# Substitutions in a nanobody against a DUF6894 domain-containing protein

Target, DUF6894 domain-containing protein from Microvirga: MRCFFYLVNDQETILDDTGVEVADLETATVQARKAIAELRQDDEDALENWSGWRLDIVCPEGSLLHSLNLVATLH

Starting nanobody, numbered sequentially along the chain: QVQLQESGGGLVQPGGSLRLSCAASGLSSRILRMGWFRQAPGKEREFVAMIRFFFGITDYADSVKGRFTISRDNGKNTVYLQMDSLKPEDTAVYYCAASRGWSGSGRRESDYASWGQGTQVTVSS

Co-folded model of the target and the binder:
């Protein structure tokens, strides 16, 4: 299946018009969590740079399949 | 403006290896894709390799598949092009490119908003 990965906050959306072929949504979600963890490790300012952003996994028909926060929200 | 600086070019014998680096600076936050292009004397600039940030998705021109590897550095907006089994036809100026989005295939020059000044790679006996 083809999944699209949008980066979204309350002001803007970075669209993915190419997408990634994955076996299923579970695989896409696992890969997305790994990518987010790597971003947070790689960017020492990740909390500032990506606060309020989420990664939306979207199907070709435009439906939201899953949404993951890039950084944890503190209470 | 993202500013890109290539390094690591030089002269190498056929069959040899080089590692190119491209460091992004300035307003470089949220770069999501970087790529390498090359231009041989008298030829049009051509796609070499691309990496999408997130998932580490890579793409290569057929002429370099299996010989070149694109990768990125942890904690920095820096990408590398490891070039192995170099051939005389790999002689070119190598350009780094970057974009803040994933629109397009990543194989076209128009898919990238920022460009480096280039580094010369020469493969000669």
């Amino acid at each position: 299946m083809r999944c699209f990965f949008y980066l979204v906050n309350d002001q803007e959306t970075i669209l993915d018009d190419t997408g990634v072929e994955v076996a299923d949504l579970e695989t896409a979600t696992v890969q997305a969590r790994k990518a987010i963890a790597e971003l947070r490790q790689d960017d020492e300012d990740a909390l500032e740079n990506w606060s309020g952003w989420r990664l939306d996994i979207v199907c070709p028909e435009g439906s939201l399949l899953h949404s993951l926060n890039l950084v944890a929200t503190l209470h | 403006q993202v500013q890109l600086q290539e390094s690591g070019g030089g002269l190498v014998q056929p069959g040899g290896s080089l590692r190119l680096s491209c460091a992004a600076s300035g307003l470089s936050s949220r770069i999501l894709r970087m790529g390498w292009f090359r231009q041989a004397p008298g030829k049009e600039r051509e796609f070499v390799a691309m990496i999408r940030f997130f998932f580490g998705i890579t793409d290569y021109a057929d002429s370099v598949k299996g010989r070149f590897t694109i990768s990125r550095d942890n904690g920095k907006n820096t990408v590398y092009l490891q070039m192995d089994s170099l051939k005389p036809e790999d002689t070119a100026v190598y350009y780094c490119a970057a974009s803040r989005g994933w629109s397009g295939s990543g194989r076209r020059e128009s898919d990238y908003a920022s460009w480096g000044q280039g580094t010369q790679v020469t493969v000669s006996s």

The structures and the changes in binding described here are computed by a model; none of them was measured.

## Positions 54 and 104, in CDR2 and CDR3

Trial 1 combined two substitutions in the starting nanobody: phenylalanine 54 to tryptophan in CDR2 and glycine 104 to proline in CDR3. The pair is expected to be a weaker binder, so the starting nanobody remained the parent sequence. The model had no reliable placement of the parent sequence on the target, and it found none for the variant, so no contacts can explain the result. Proline is much more rigid than glycine and may have disturbed the CDR3 loop, but the trial does not separate that effect from the larger aromatic ring at position 54.

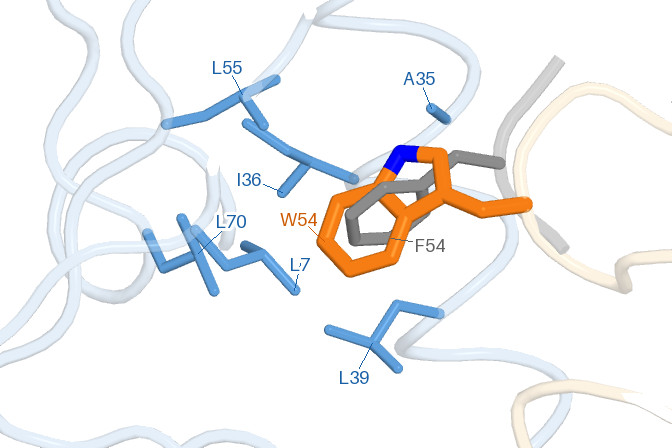
Close-up of phenylalanine 54 to tryptophan, with the old side chain in gray, the new one in orange and the target's Leu7, Ala35, Ile36, Leu39, Leu55 and Leu70 in blue. These views use one predicted model apiece and draw its polar contacts as dashes; the text counts only contacts that most of the models share.

Trial 2 made three substitutions in the same parent sequence: leucine 32 to isoleucine in CDR1, phenylalanine 54 to alanine in CDR2 and serine 103 to alanine in CDR3. This variant underperforms the parent sequence in silico and was not carried forward. Again, neither version had a dependable pose. The greatest loss of side chain was at position 54, where alanine keeps almost none of phenylalanine's hydrophobic surface. That may have contributed, although the three substitutions were never tested apart here.

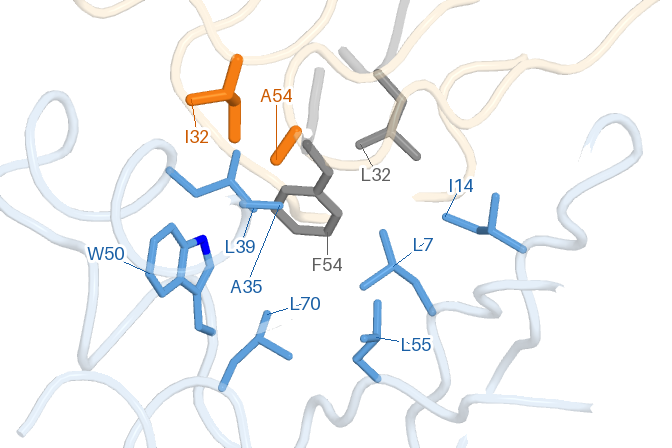
Close-up of phenylalanine 54 to alanine and leucine 32 to isoleucine, with the target's Leu7, Ile14, Ala35, Leu39, Trp50, Leu55 and Leu70.

## Positions 29, 103 and 104, in CDR1 and CDR3

Trial 3 changed one CDR1 residue, serine 29 to histidine. Its predicted binding was about the same as that of the parent sequence, which therefore stayed in place. Ser29 had no contact that could be assigned with confidence, whereas His29 was modelled against the target's Asn49. Histidine offers a larger, still polar surface to that polar neighbor, but this one contact was apparently too little to shift the overall prediction.

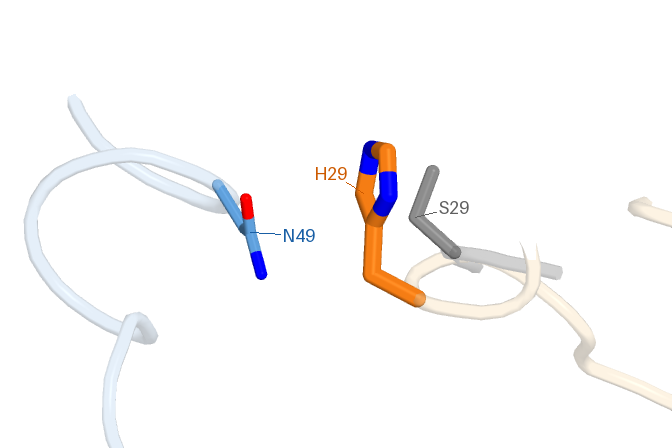
Close-up of serine 29 to histidine, with the target's Asn49.

Trial 4 turned to CDR3 with serine 103 to glutamine. No clear change in binding was predicted, and the parent sequence was kept. The longer Gln103 side chain was placed against the target's Leu15, where Ser103 had shown no assignable contact. A polar amide is not an obvious partner for a hydrophobic leucine, which may be why the added contact brought no predicted gain.

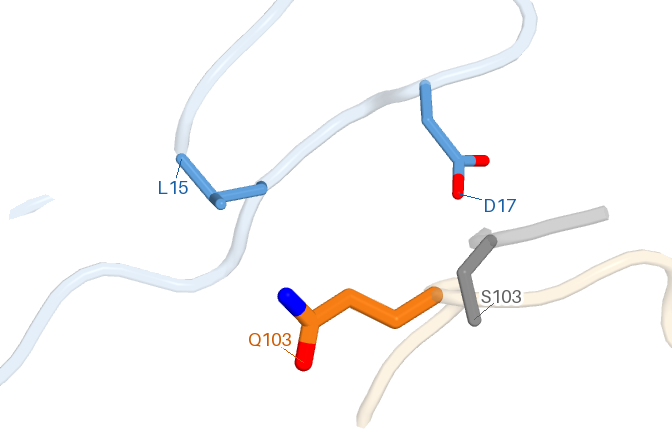
Close-up of serine 103 to glutamine, with the target's Leu15 and Asp17.

Trial 5 tested the neighboring CDR3 position, glycine 104 to histidine. The variant is expected to bind about as well as the parent sequence, and it was not carried forward. Neither Gly104 nor His104 had a trustworthy set of target contacts. The model therefore gives no structural reason for the result, only a sign that a polar ring at this position was tolerated without benefit.

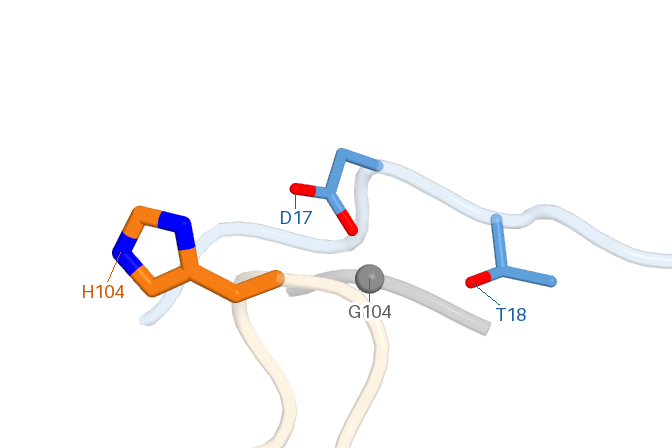
Close-up of glycine 104 to histidine, with the target's Asp17 and Thr18.

Trial 6 placed a different side chain at the same position, glycine 104 to methionine. This substitution is predicted to weaken binding, and the parent sequence was retained. Methionine is long, flexible and hydrophobic, while glycine has no side chain at all. The added bulk may have been unwelcome, but with no reliable pose on either side, the contacts cannot confirm it.

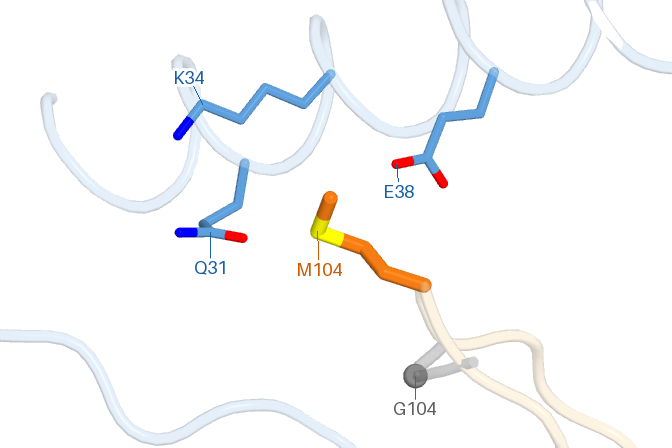
Close-up of glycine 104 to methionine, with the old binder laid onto the new pose and the target's Gln31, Lys34 and Glu38 shown.

## Positions 29, 54 and 103, across the three loops

Trial 7 brought together serine 29 to histidine in CDR1, phenylalanine 54 to tyrosine in CDR2 and serine 103 to arginine in CDR3. The triple variant is predicted to bind more tightly, and all three substitutions were carried forward into a new parent sequence. His29 again lay against the target's Asn49. Tyr54 was placed among the target's Ala35, Glu38, Leu39 and Asp42, with a hydrogen bond to Asp42, and Arg103 formed a salt bridge with the target's Asp17. Tyrosine keeps the aromatic ring of phenylalanine and adds a hydroxyl, which suits a surface that is partly hydrophobic and partly acidic. Histidine 29 had made no clear difference alone, but this trial does not show how the gain was shared among the three.

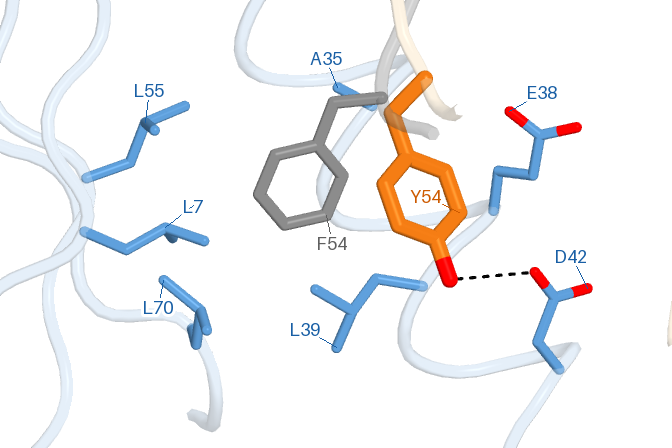
Close-up of phenylalanine 54 to tyrosine, with the target's Leu7, Ala35, Glu38, Leu39, Asp42, Leu55 and Leu70.

Trial 8 isolated CDR2 position 54 in the new parent sequence, tyrosine 54 to asparagine. The variant is expected to be a weaker binder, so Tyr54 was kept. In the parent sequence, Tyr54 touched the target's Ala35, Glu38, Leu39 and Asp42 and hydrogen-bonded to Asp42. With Asn54, the model no longer gave a dependable pose. Asparagine can form hydrogen bonds but is smaller and has no aromatic ring, so polarity alone was probably not enough here.

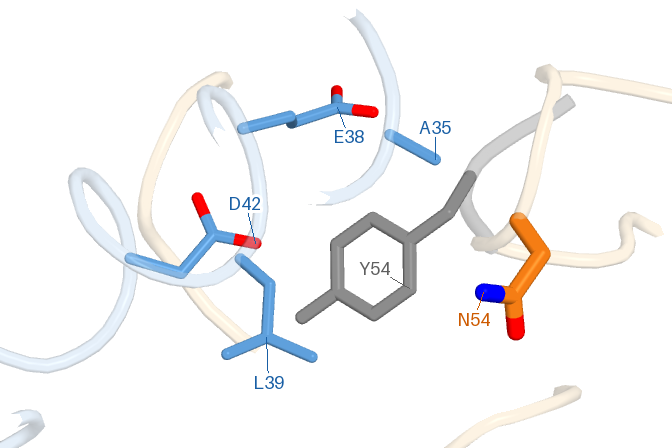
Close-up of tyrosine 54 to asparagine, with the variant laid onto the earlier design's pose and the target's Ala35, Glu38, Leu39 and Asp42 shown.

## Positions 54, 55 and 104, in CDR2 and CDR3

Trial 9 changed the next CDR2 residue, phenylalanine 55 to proline. The variant outperforms the parent sequence in silico, and Pro55 was carried forward. Phe55 had rested on the target's Phe5, Gln31 and Ala35; Pro55 kept the contact with Phe5 and reached Val20 instead of the other two. The contacts moved rather than multiplied, so they do not account for the gain by themselves. Proline's rigidity may have helped to hold the loop in a favorable shape.

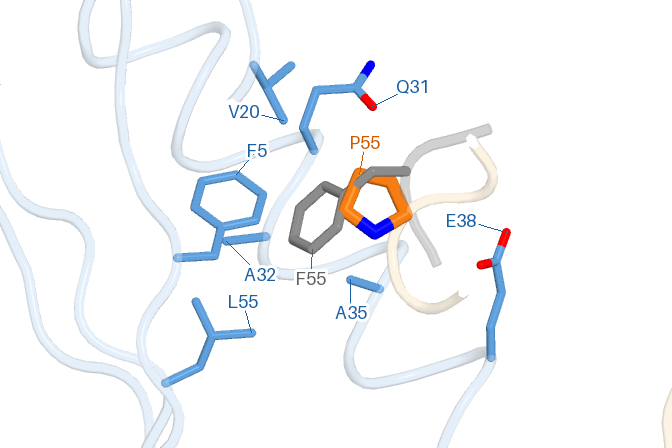
Close-up of phenylalanine 55 to proline, with the target's Phe5, Val20, Gln31, Ala32, Ala35, Glu38 and Leu55.

Trial 10 returned to CDR3 with glycine 104 to aspartate. Predicted binding was essentially unchanged, and Gly104 was kept. The backbone of residue 104 hydrogen-bonded to the target's Asp17 both before and after the substitution. The new carboxylate, however, brought a second negative charge close to Asp17. That repulsion would be expected to offer no advantage, and any penalty was too small to separate the two versions.

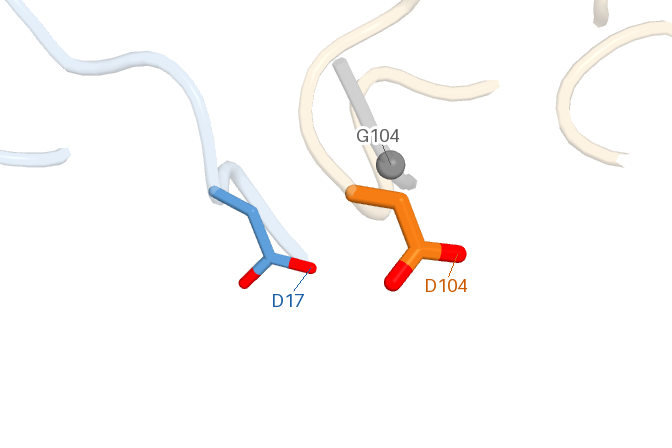
Close-up of glycine 104 to aspartate, with the target's Asp17.

Trial 11 tested tyrosine 54 to arginine in CDR2. This is predicted to weaken binding by a large margin, and the parent sequence stayed as it was. Tyr54's contacts with the target's Ala35, Glu38, Leu39 and Asp42, including the hydrogen bond to Asp42, were replaced by no reliable pose at all. Arginine's positive charge might seem suited to the acidic Glu38 and Asp42, but it lacks an aromatic ring to set against Ala35 and Leu39. Charge attraction apparently did not make up for that.

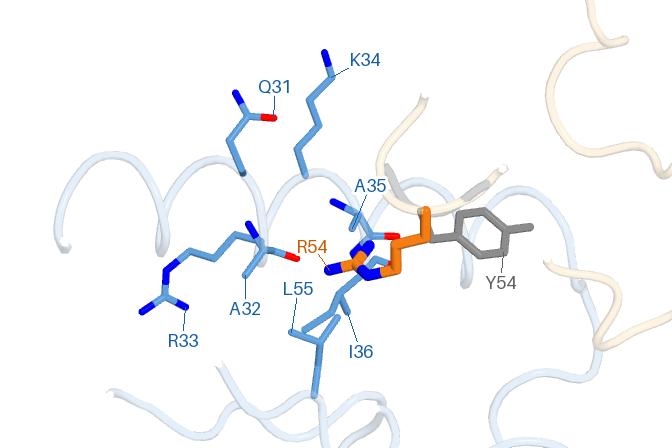
Close-up of tyrosine 54 to arginine, with the variant laid onto the earlier design's pose and the target's Gln31, Ala32, Arg33, Lys34, Ala35, Ile36 and Leu55 shown.

## Positions 57, 102 and 34, in CDR2, CDR3 and CDR1

Trial 12 paired isoleucine 57 to alanine in CDR2 with tryptophan 102 to leucine in CDR3. The pair is expected to be a stronger binder, and both substitutions were carried forward. Ile57 had made only slight contact with the target's Gly19 and Val20, and Ala57 kept a trace of the contact with Val20. Trp102 had covered the target's Phe5, Leu7 and Asp16; Leu102 kept only Asp16, along with the hydrogen bond between its backbone and that of Asp17. Meanwhile, the binder's Arg52 gained contact with the target's Val20. The smaller side chains may have made room for that, but the trial does not show which of the two mattered.

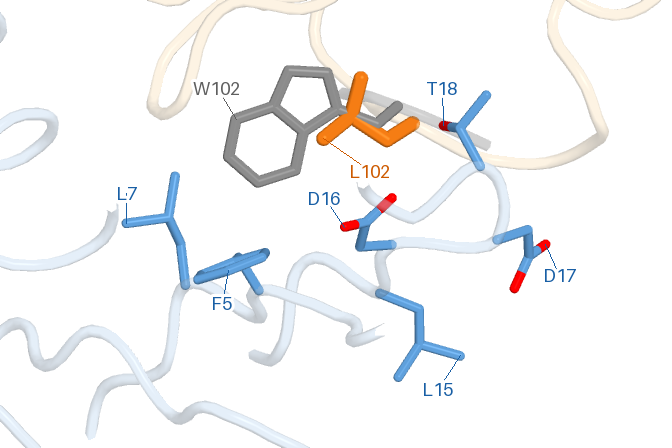
Close-up of tryptophan 102 to leucine, with the target's Phe5, Leu7, Leu15, Asp16, Asp17 and Thr18.

Trial 13 altered a CDR1 residue, methionine 34 to arginine. The substitution is predicted to strengthen binding, and Arg34 was carried forward. Neither Met34 nor Arg34 had a lasting contact with the target, so any effect must be indirect. Elsewhere, the binder's His29 gained the target's Trp50, Arg30 exchanged Trp50 for Ile14, and Pro55 gained Gln31, while Leu32 lost Leu7 and Ile14. This mixture of gains and losses does not clearly explain the improvement.

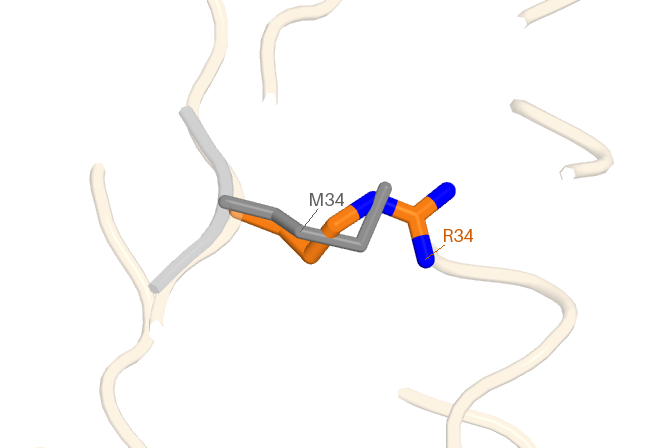
Close-up of methionine 34 to arginine, where no target residue is close enough to be drawn.

## Positions 52, 55 and 102, in CDR2 and CDR3, with 29 and 54

Trial 14 made a single CDR2 substitution, arginine 52 to isoleucine. The variant is expected to be a much weaker binder, and Arg52 was retained. In the parent sequence, Arg52 formed a salt bridge with the target's Asp16, hydrogen-bonded through its side chain to the backbone of Gly19 and lay against Val20. With Ile52, the model lost its dependable pose. Isoleucine could suit the hydrophobic Val20, but it has no charge to pair with Asp16, which probably explains much of the loss.

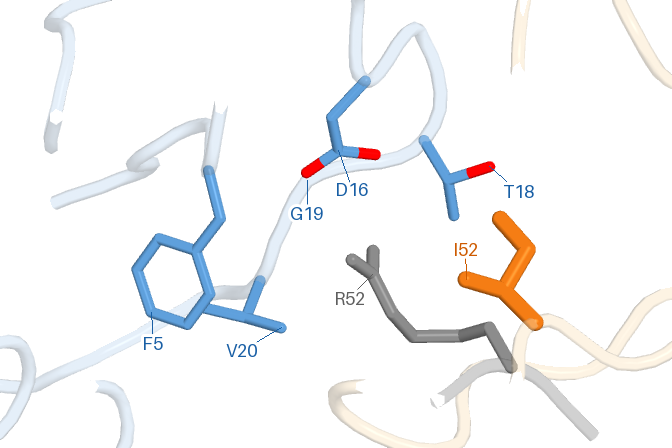
Close-up of arginine 52 to isoleucine, with the target's Phe5, Asp16, Thr18, Gly19 and Val20.

Trial 15 combined proline 55 to leucine in CDR2 with leucine 102 to arginine in CDR3. Together they strongly underperform the parent sequence in silico, and neither was carried forward. Leu55 kept Pro55's contacts with the target's Phe5, Val20, Gln31 and Ala35 and added a backbone hydrogen bond to Glu38. Arg102 gained a salt bridge with Asp16 and new contacts with Thr18 and Gly19. At the same time, the binder's Arg52 lost its salt bridge with Asp16, its hydrogen bond to Gly19 and its contact with Val20. The two arginines may have competed for the same acidic residue, so new contacts replaced old ones instead of adding to them. The share of each substitution remains unknown.

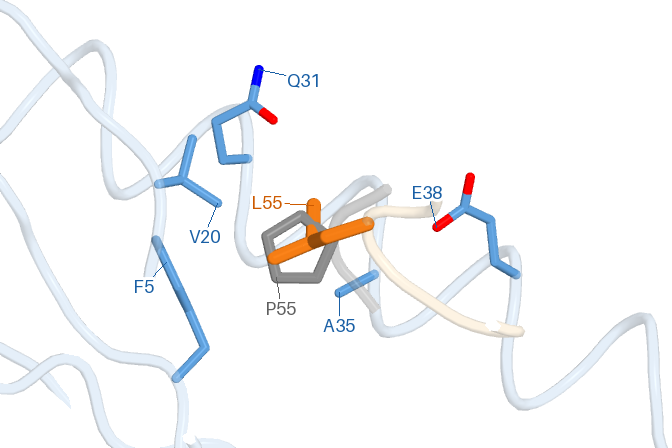
Close-up of proline 55 to leucine, with the target's Phe5, Val20, Gln31, Ala35 and Glu38.

Trial 16 joined histidine 29 to serine in CDR1, tyrosine 54 to leucine in CDR2 and leucine 102 to isoleucine in CDR3. The triple variant is predicted to bind far more weakly, and the parent sequence was kept. Ser29 retained only faint contact near the target's Asp43, Asn49 and Trp50. Leu54 met the hydrophobic Leu7, Ala35, Ile36 and Leu39 but lost Glu38 and the hydrogen bond to Asp42. Ile102 kept its backbone hydrogen bond to Asp17 but no longer touched the Asp16 side chain. Leucine's inability to hydrogen-bond through its side chain may have contributed, though the three effects cannot be separated.

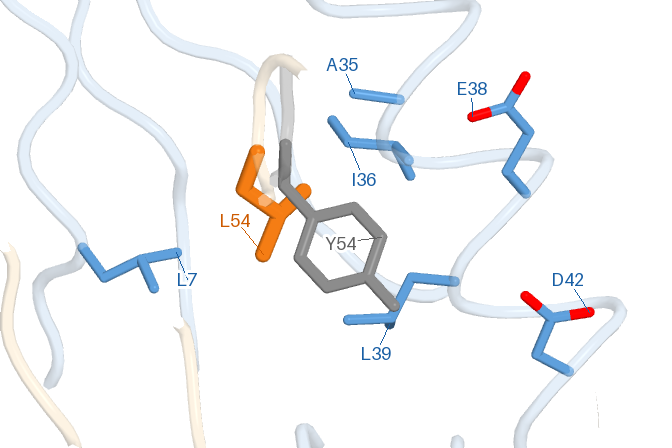
Close-up of tyrosine 54 to leucine, with the target's Leu7, Ala35, Ile36, Glu38, Leu39 and Asp42.

## The resulting nanobody

The best design overall was the parent sequence established in trial 13. It carries His29, Arg34, Tyr54, Pro55, Ala57, Leu102 and Arg103, and it is predicted to bind far more tightly than the starting nanobody. Its modelled pose is also dependable, unlike that of the start.

Final nanobody: QVQLQESGGGLVQPGGSLRLSCAASGLSHRILRRGWFRQAPGKEREFVAMIRFYPGATDYADSVKGRFTISRDNGKNTVYLQMDSLKPEDTAVYYCAASRGLRGSGRRESDYASWGQGTQVTVSS

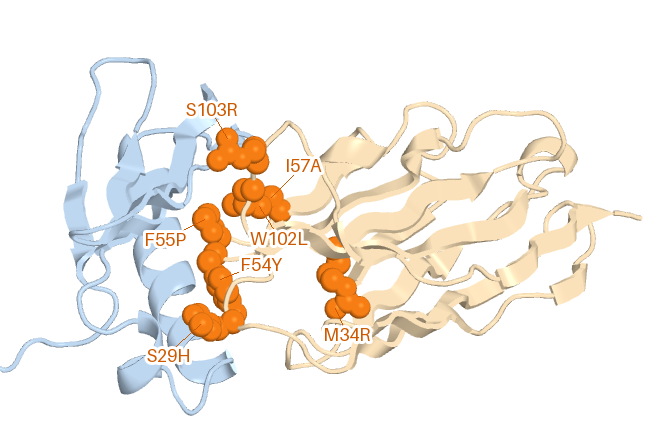
The whole final complex, with the target in pale blue, the binder in pale orange and the side chains that differ from the start as orange spheres.

## What this target wants from a binder

The predictions favor a CDR2-centered interface. At position 54 they favor tyrosine, which combines an aromatic ring for the target's helical Ala35 and Leu39 with a hydroxyl near the acidic Glu38 and Asp42. Asparagine and arginine each weakened predicted binding when tested alone, and leucine appeared in a much weaker combination. At position 52 the predictions favor arginine, whose charge matches the target's Asp16; isoleucine there was strongly disfavored. At position 55 proline was favored over phenylalanine, while leucine was tested only alongside another change.

In CDR3, the predictions favor a modest hydrophobic residue at 102, with the doubt that every change there came with others. A second arginine at 102 is best avoided, since it may draw Asp16 away from Arg52. Glycine suits position 104, where the backbone hydrogen-bonds to the target's Asp17 and Thr18: histidine and aspartate brought no gain, and methionine was worse. Arginine at 103 is a reasonable match for the acidic Asp17, but its own contribution was not isolated.

In CDR1, histidine at 29 can reach the target's Asn49 and Trp50, though alone it made no clear difference. Arginine at 34 was favored for reasons the contacts do not reveal. Two arginines that were never varied, Arg30 and the framework's Arg72, form modelled salt bridges with the target's Glu12 and Asp42 and seem worth keeping. Overall, the predictions favor positive charge beside the target's acidic residues and an aromatic, hydrogen-bonding side chain on its helix. They disfavor replacing either with a side chain that offers only part of that chemistry.